User: The target is a phage tail assembly protein from Desulfovibrio: MATPTFKPLDVEPDSSRSAVVILNYPVQLADRQLAEVTMRRPNMGDLLDHEPKAPDDVASELELIGILCGLKPSEMRLLDATDYARLQDQYVRFRAVPKP

The starting design is a 93-residue minibinder: HKSKAEAFAESAERSLEKLRKAAEDPRMTDESLEALAEIILNRSKLWLPQQSRRMGEDGGEETRRMLEGYERLVREVAEILAAFRERLARRAQ

This is the structural model for those sequences.
């Protein structure tokens, strides 16, 4: 049986200014159900203010991704882990640089 | 004092420890554990040079060590998931 392979180092860049991620597990906020999330590209201010200081700085990452999605940390914490991973994938794609 | 590659390796080890602890939780599911593993690997990718120019110009040795660290992380994550799935299968017998 083949060993599971997680995402390759070569990431397909996304040059758009925003992306929509449809949640597999919608989240109930206040009186509103969140079924999709729109993430914008980070700018330098976002990075200077919120970029994680270490690879395992989960709290800063969650805050930064939340800011890009217009979600508070408390709302981000309600996301299914697989949906958070998909938002994380999109963030990685925004940060990826095309190969020369 | 501490190199980027050393910091990367230490953060990776902390992440693996958390994943191992999650795998020991009797309520843990395969889907959830895989998601946590994916989150760990995605976060680690943000810290790796993605460009071959970076590898060859300024930090070739440090970049190489970080890439080796990432590949080790992938292998150890796969081992944790495989062991977890084996334990689940044994309990289902």
């Amino acid at each position: 049986m083949a060993t599971p392979t997680f995402k390759p180092l070569d990431v397909e860049p996304d040059s758009s200014r925003s992306a929509v991620v449809i949640l597999n597990y919608p989240v109930q906020l206040a009186d509103r159900q969140l079924a999709e999330v729109t993430m914008r590209r980070p700018n330098m201010g976002d990075l200077l203010d919120h970029e994680p200081k270490a690879p395992d700085d989960v709290a800063s990452e969650l805050e930064l991704i939340g800011i890009l999605c217009g979600l508070k940390p408390s709302e981000m914490r309600l996301l299914d882990a697989t949906d958070y991973a998909r938002l994380q994938d999109q963030y990685v794609r925004f940060r990826a640089v095309p190969k020369p | 004092h501490k190199s980027k590659a050393e910091a990367f390796a230490e953060s990776a080890e902390r992440s693996l420890e958390k994943l191992r602890k999650a795998a020991e939780d009797p309520r843990m599911t395969d889907e959830s554990l895989e998601a946590l593993a994916e989150i760990i690997l995605n976060r680690s990718k943000l810290w790796l040079p993605q460009q071959s120019r970076r590898m060859g110009e300024d930090g070739g040795e440090e970049t190489r060590r970080m890439l080796e660290g990432y590949e080790r992380l992938v292998r150890e994550v796969a081992e944790i998931l495989a062991a977890f799935r084996e334990r689940l299968a044994r309990r289902a017998q």

How does it sit on the target?

Expert: All structures and outcomes here are computed, with each change judged from a predicted interface and nothing measured. Binder helix 2 supplies most of the contact: I39 rests against target Y84, A85 and Q88, L46 against Y91, V92 and R95, and R43 and W47 against the loop around P55. From helix 1, S11 and R14 engage target D56, while helix 3 meets target F6 and L9.

User: What does S44F do?

Expert: S44F comes out ahead in the prediction and becomes the baseline. The serine, in helix 2, has no lasting contact, whereas phenylalanine lies against target P55. Aromatic rings pair well with proline, which may outweigh the loss of binder R43's hydrogen bond to the P55 backbone.

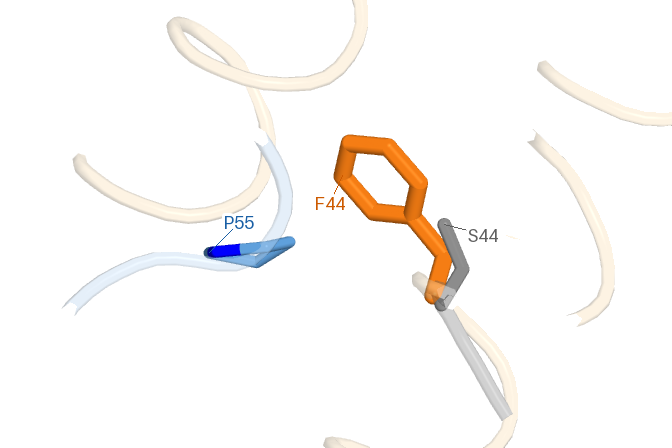
Binder S44F beside target P55, with the old side chain gray, the new one orange and target residues blue. Here and below, any dashes link polar atoms that lie close in one sampled model; the text counts only contacts that most of the models share.

User: And E38H?

Expert: E38H ranks higher and is kept. Glutamate on helix 2 puts a negative charge near target D89. Histidine instead hydrogen-bonds to D89 and rests against it and A85, and binder N42 also gains a hydrogen bond to D89. Replacing repulsion with polar pairing probably helps.

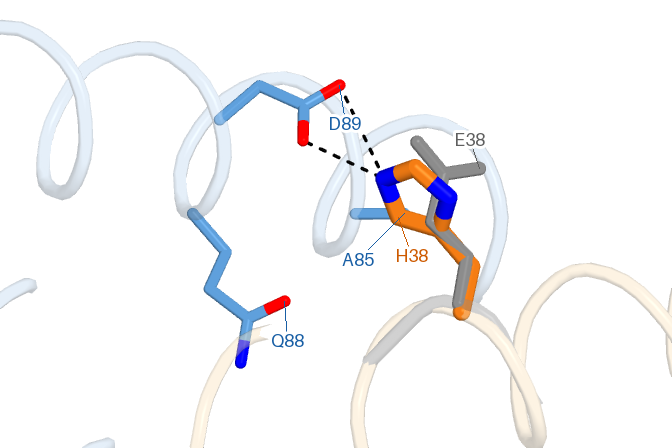
E38H with target A85, Q88 and D89.

User: How does E71R fare?

Expert: E71R ranks about level, so the baseline stays. The helix 3 glutamate only grazes target P8, and arginine finds no regular partner. A new hydrogen bond from binder Q50 to target E51 brings no evident benefit.

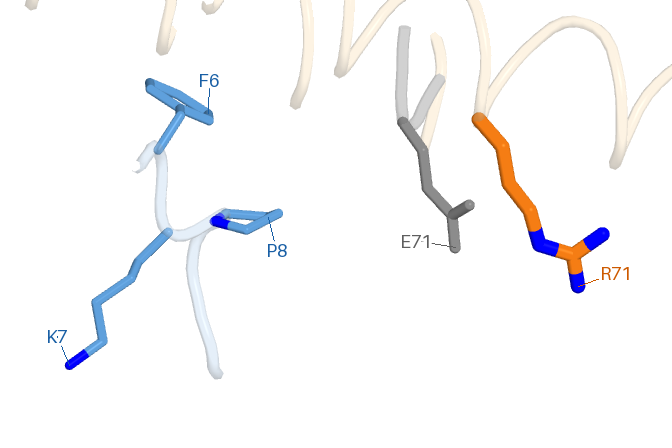
E71R with target F6, K7 and P8.

User: What about R43H?

Expert: R43H comes out far behind in the prediction and is dropped. In the baseline, arginine lies along target P55 and E61, forming a salt bridge with the latter. Histidine hydrogen-bonds to E61 but loses the bridge and the P55 contact, suggesting that length and positive charge matter here.

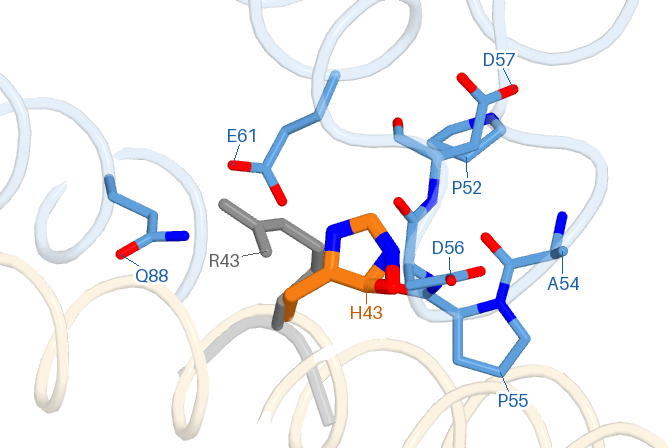
R43H with target P55, E61 and surrounding residues.

User: What happens with I39F/R75H?

Expert: The pair ranks far lower, and neither change is kept. Baseline I39 fits against target Y84, A85 and Q88, while R75 in helix 3 has no stable contact. The variant cannot be placed reliably, so its contacts are unknown. Phenylalanine may be too bulky, but this trial does not separate the changes.

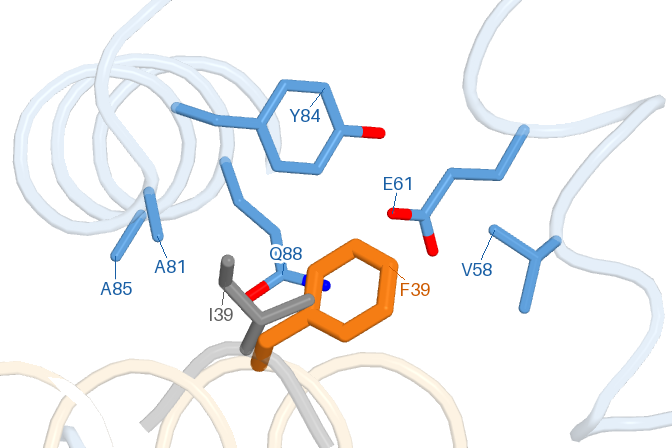
I39F with target residues including Y84, A85 and Q88.

User: And W47L/R54L?

Expert: W47L/R54L ranks lower, leaving the baseline in place. Tryptophan spans target K53, A54 and P55, but leucine reaches only P55. Binder position 54, further along helix 2, has no consistent contact with either side chain. Reduced coverage of the loop is a plausible cause, though R54L could contribute.

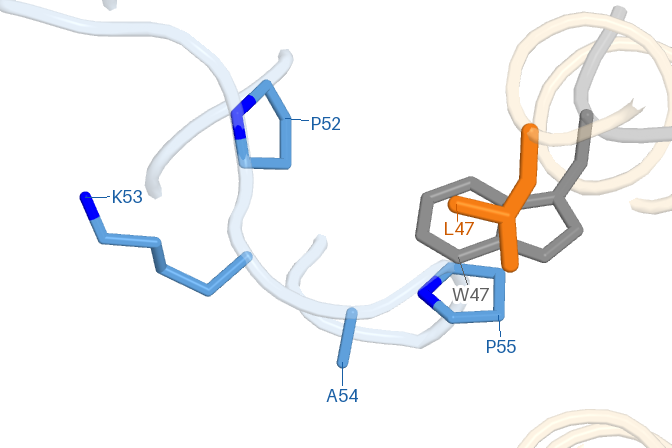
W47L with target P52, K53, A54 and P55.

User: How does H38R compare?

Expert: H38R comes out behind in the prediction, so histidine stays. Arginine forms a salt bridge with target D89 but gives up A85. Elsewhere, binder R43 loses its bridge to target E61 and binder Y70 leaves target P8, although binder R43 and Q50 gain hydrogen bonds. The longer side chain may disturb the surrounding fit despite its complementary charge.

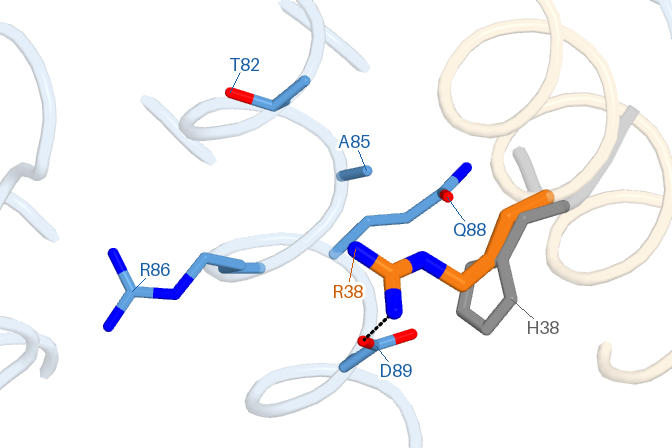
H38R with target A85, D89 and their neighbours.

User: What does A7I/S32T do?

Expert: A7I/S32T ranks higher, and both changes enter the baseline. Neither original residue holds a contact. Now I7 in helix 1 leans on target A54, and T32 in helix 2 brushes target A81. The binder also shifts, bringing its P49 and L67 against target F6 and taking its Y70 off target P8. Added nonpolar contact may help, but neither change can be credited alone.

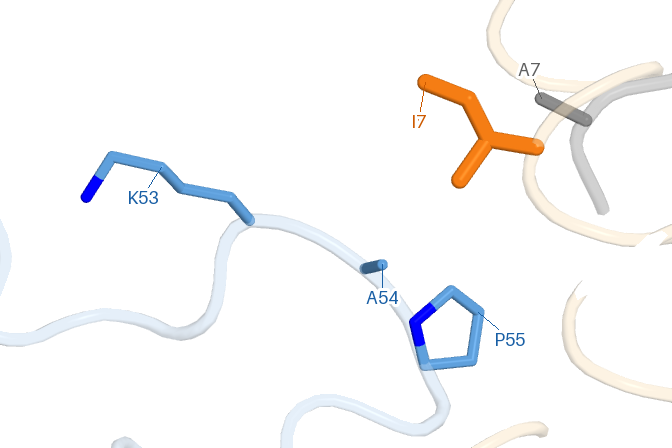
A7I with target K53, A54 and P55.

User: What about Q50L?

Expert: Q50L ranks lower and is set aside. The helix 2 glutamine rests against target L9, which leucine only skims. Binder L48 loses target P8 and binder P49 loses target F6, so the cost may lie in unsettling these neighbours.

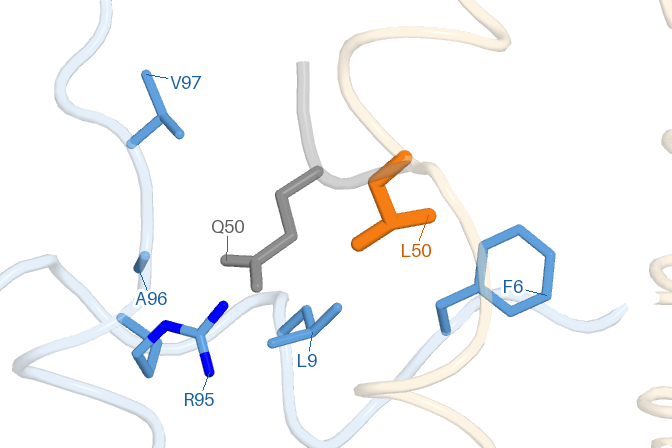
Q50L with target F6, L9, R95, A96 and V97.

User: And Q50D?

Expert: Q50D comes out roughly even, and the baseline keeps glutamine. Aspartate leaves target L9 without finding another partner, and binder P49 again loses target F6. Those losses alone therefore seem insufficient to explain the leucine result.

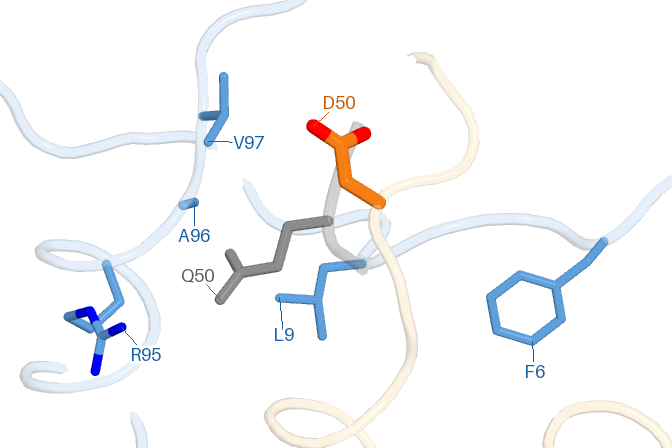
Q50D with target F6, L9, R95, A96 and V97.

User: How does P49A fare?

Expert: P49A comes out ahead in the prediction and is carried forward. Proline contacts target F6, whereas alanine settles against P8 and L9. Alanine also restores the backbone hydrogen-bond donor that proline lacks, which may give helix 2 a more regular shape.

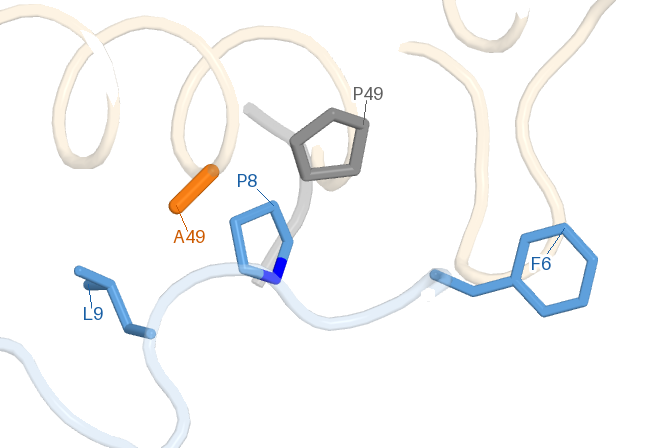
P49A with target F6, P8 and L9.

User: What happens with L46M?

Expert: With L46M the design ranks lower, so leucine remains. Leucine sits among target L9, Y91, V92 and R95; methionine keeps Y91 but turns to E61, I65 and Q88. The binder shifts, gaining contacts around target A81 and A85, while its E31 leaves target Y25 and T82 and its H38 no longer rests on D89. Branched leucine may hold the arrangement better than flexible methionine.

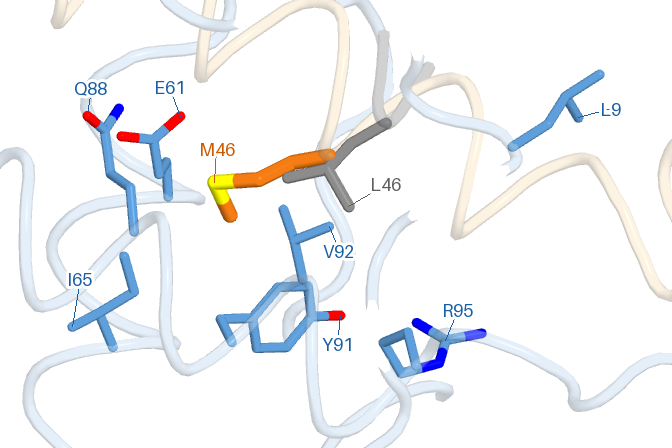
L46M with target L9, E61, I65, Q88, Y91, V92 and R95.

User: What does E71P do?

Expert: E71P leaves the ranking essentially unchanged and is not adopted. Neither residue maintains contact with the target. Elsewhere, binder N42 gains target V92 and binder Q50 hydrogen-bonds to the target P52 backbone, while binder K45 loses target L9. Proline can disrupt a helix, but no net cost shows at this interface.

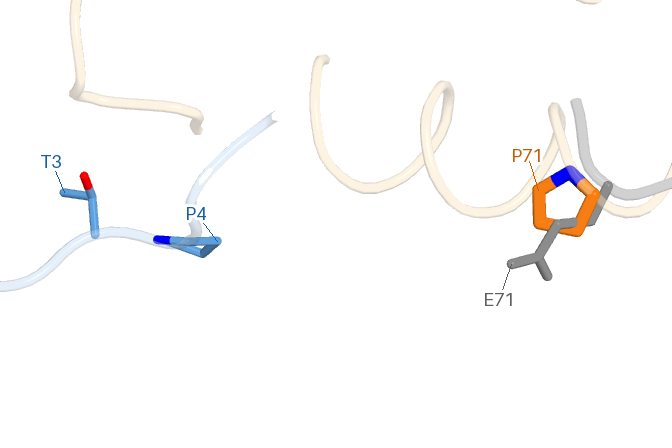
E71P with target T3 and P4.

User: And S52A/L67P?

Expert: S52A/L67P ranks about the same, so the baseline holds. In helix 2, alanine gives up serine's faint contact with target F6 and P8. In helix 3, proline meets F6 as leucine does. Binder Q50 and R54 gain contacts with target P52 and E51 respectively, without apparent advantage.

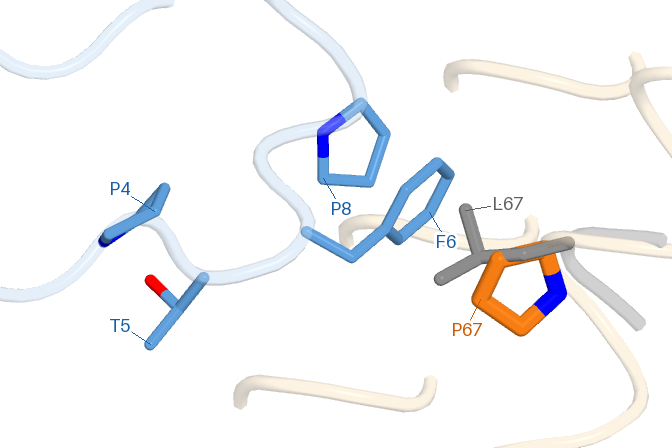
L67P with target P4, T5, F6 and P8.

User: What does Q50D do on the current baseline?

Expert: Here Q50D ranks higher and joins the baseline. With A49 in place, glutamine hydrogen-bonds to target E51, and aspartate trades that for a salt bridge with target R95. Binder H38 gains target A85 and binder R54 gains E51, while binder L46 loses target V92. Only P49A distinguishes this from the earlier Q50D trial, so alanine probably positions aspartate to reach R95.

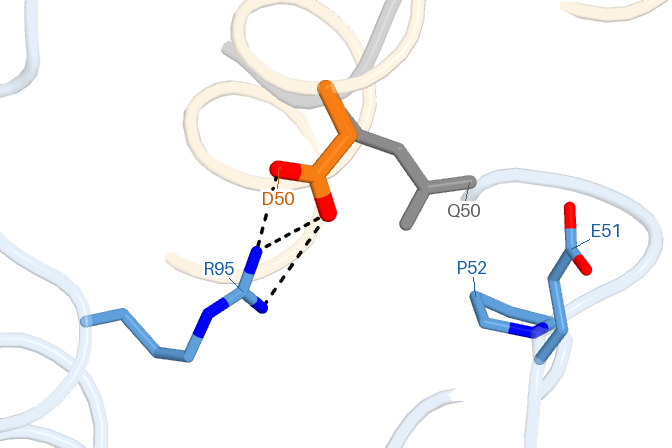
Q50D with target E51, P52 and R95.

User: How does E31K compare?

Expert: E31K comes out about level in the prediction, and glutamate stays. Either side chain at this helix 2 position hydrogen-bonds to target Y25 and lies against T82, suggesting that the sign of the charge matters little.

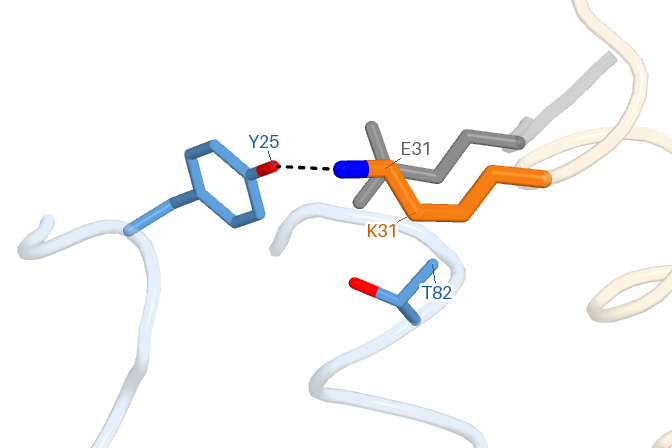
E31K with target Y25 and T82.

User: Which design ranks highest overall?

Expert: The design carrying A7I/S32T/E38H/S44F/P49A/Q50D comes out far ahead of the start, with a confidently predicted interface. Its sequence is: HKSKAEIFAESAERSLEKLRKAAEDPRMTDETLEALAHIILNRFKLWLADQSRRMGEDGGEETRRMLEGYERLVREVAEILAAFRERLARRAQ

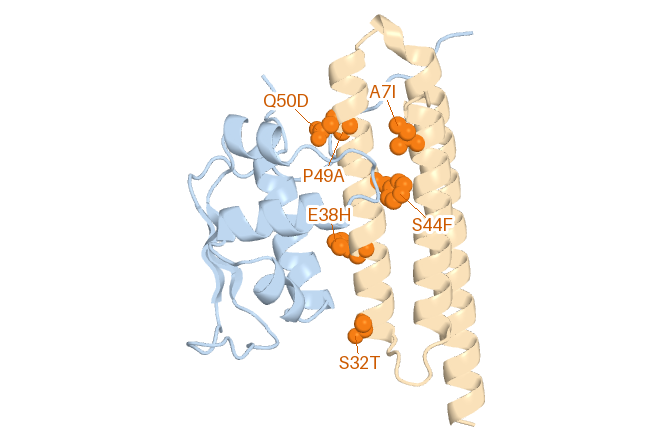
The whole final complex, with the target pale blue, the binder pale orange and side chains that differ from the start as orange spheres.

User: What does this target want from a binder?

Expert: The predictions favor an interface carried by binder helix 2, with branched nonpolar I39 and L46 against the helical target surface from Y84 to R95. The target loop around A54 and P55 suits aromatic cover from binder F44 and probably W47, with I7 alongside, although positions 7, 39 and 47 are changed only in pairs.

Among polar contacts, they favor long, positive R43 for target E61, hydrogen-bonding H38 for target D89, and negative D50 for target R95, provided helix-friendly A49 precedes it. Binder S11 and R14 engage target D56 in both the starting and final designs, but no trial varies them.

The predictions disfavor glutamate or arginine at binder position 38, histidine at 43, methionine at 46, proline at 49 and leucine at 50, and possibly a bulkier residue at 39 or a smaller one at 47. The changes tried at 31 and 71 make little difference.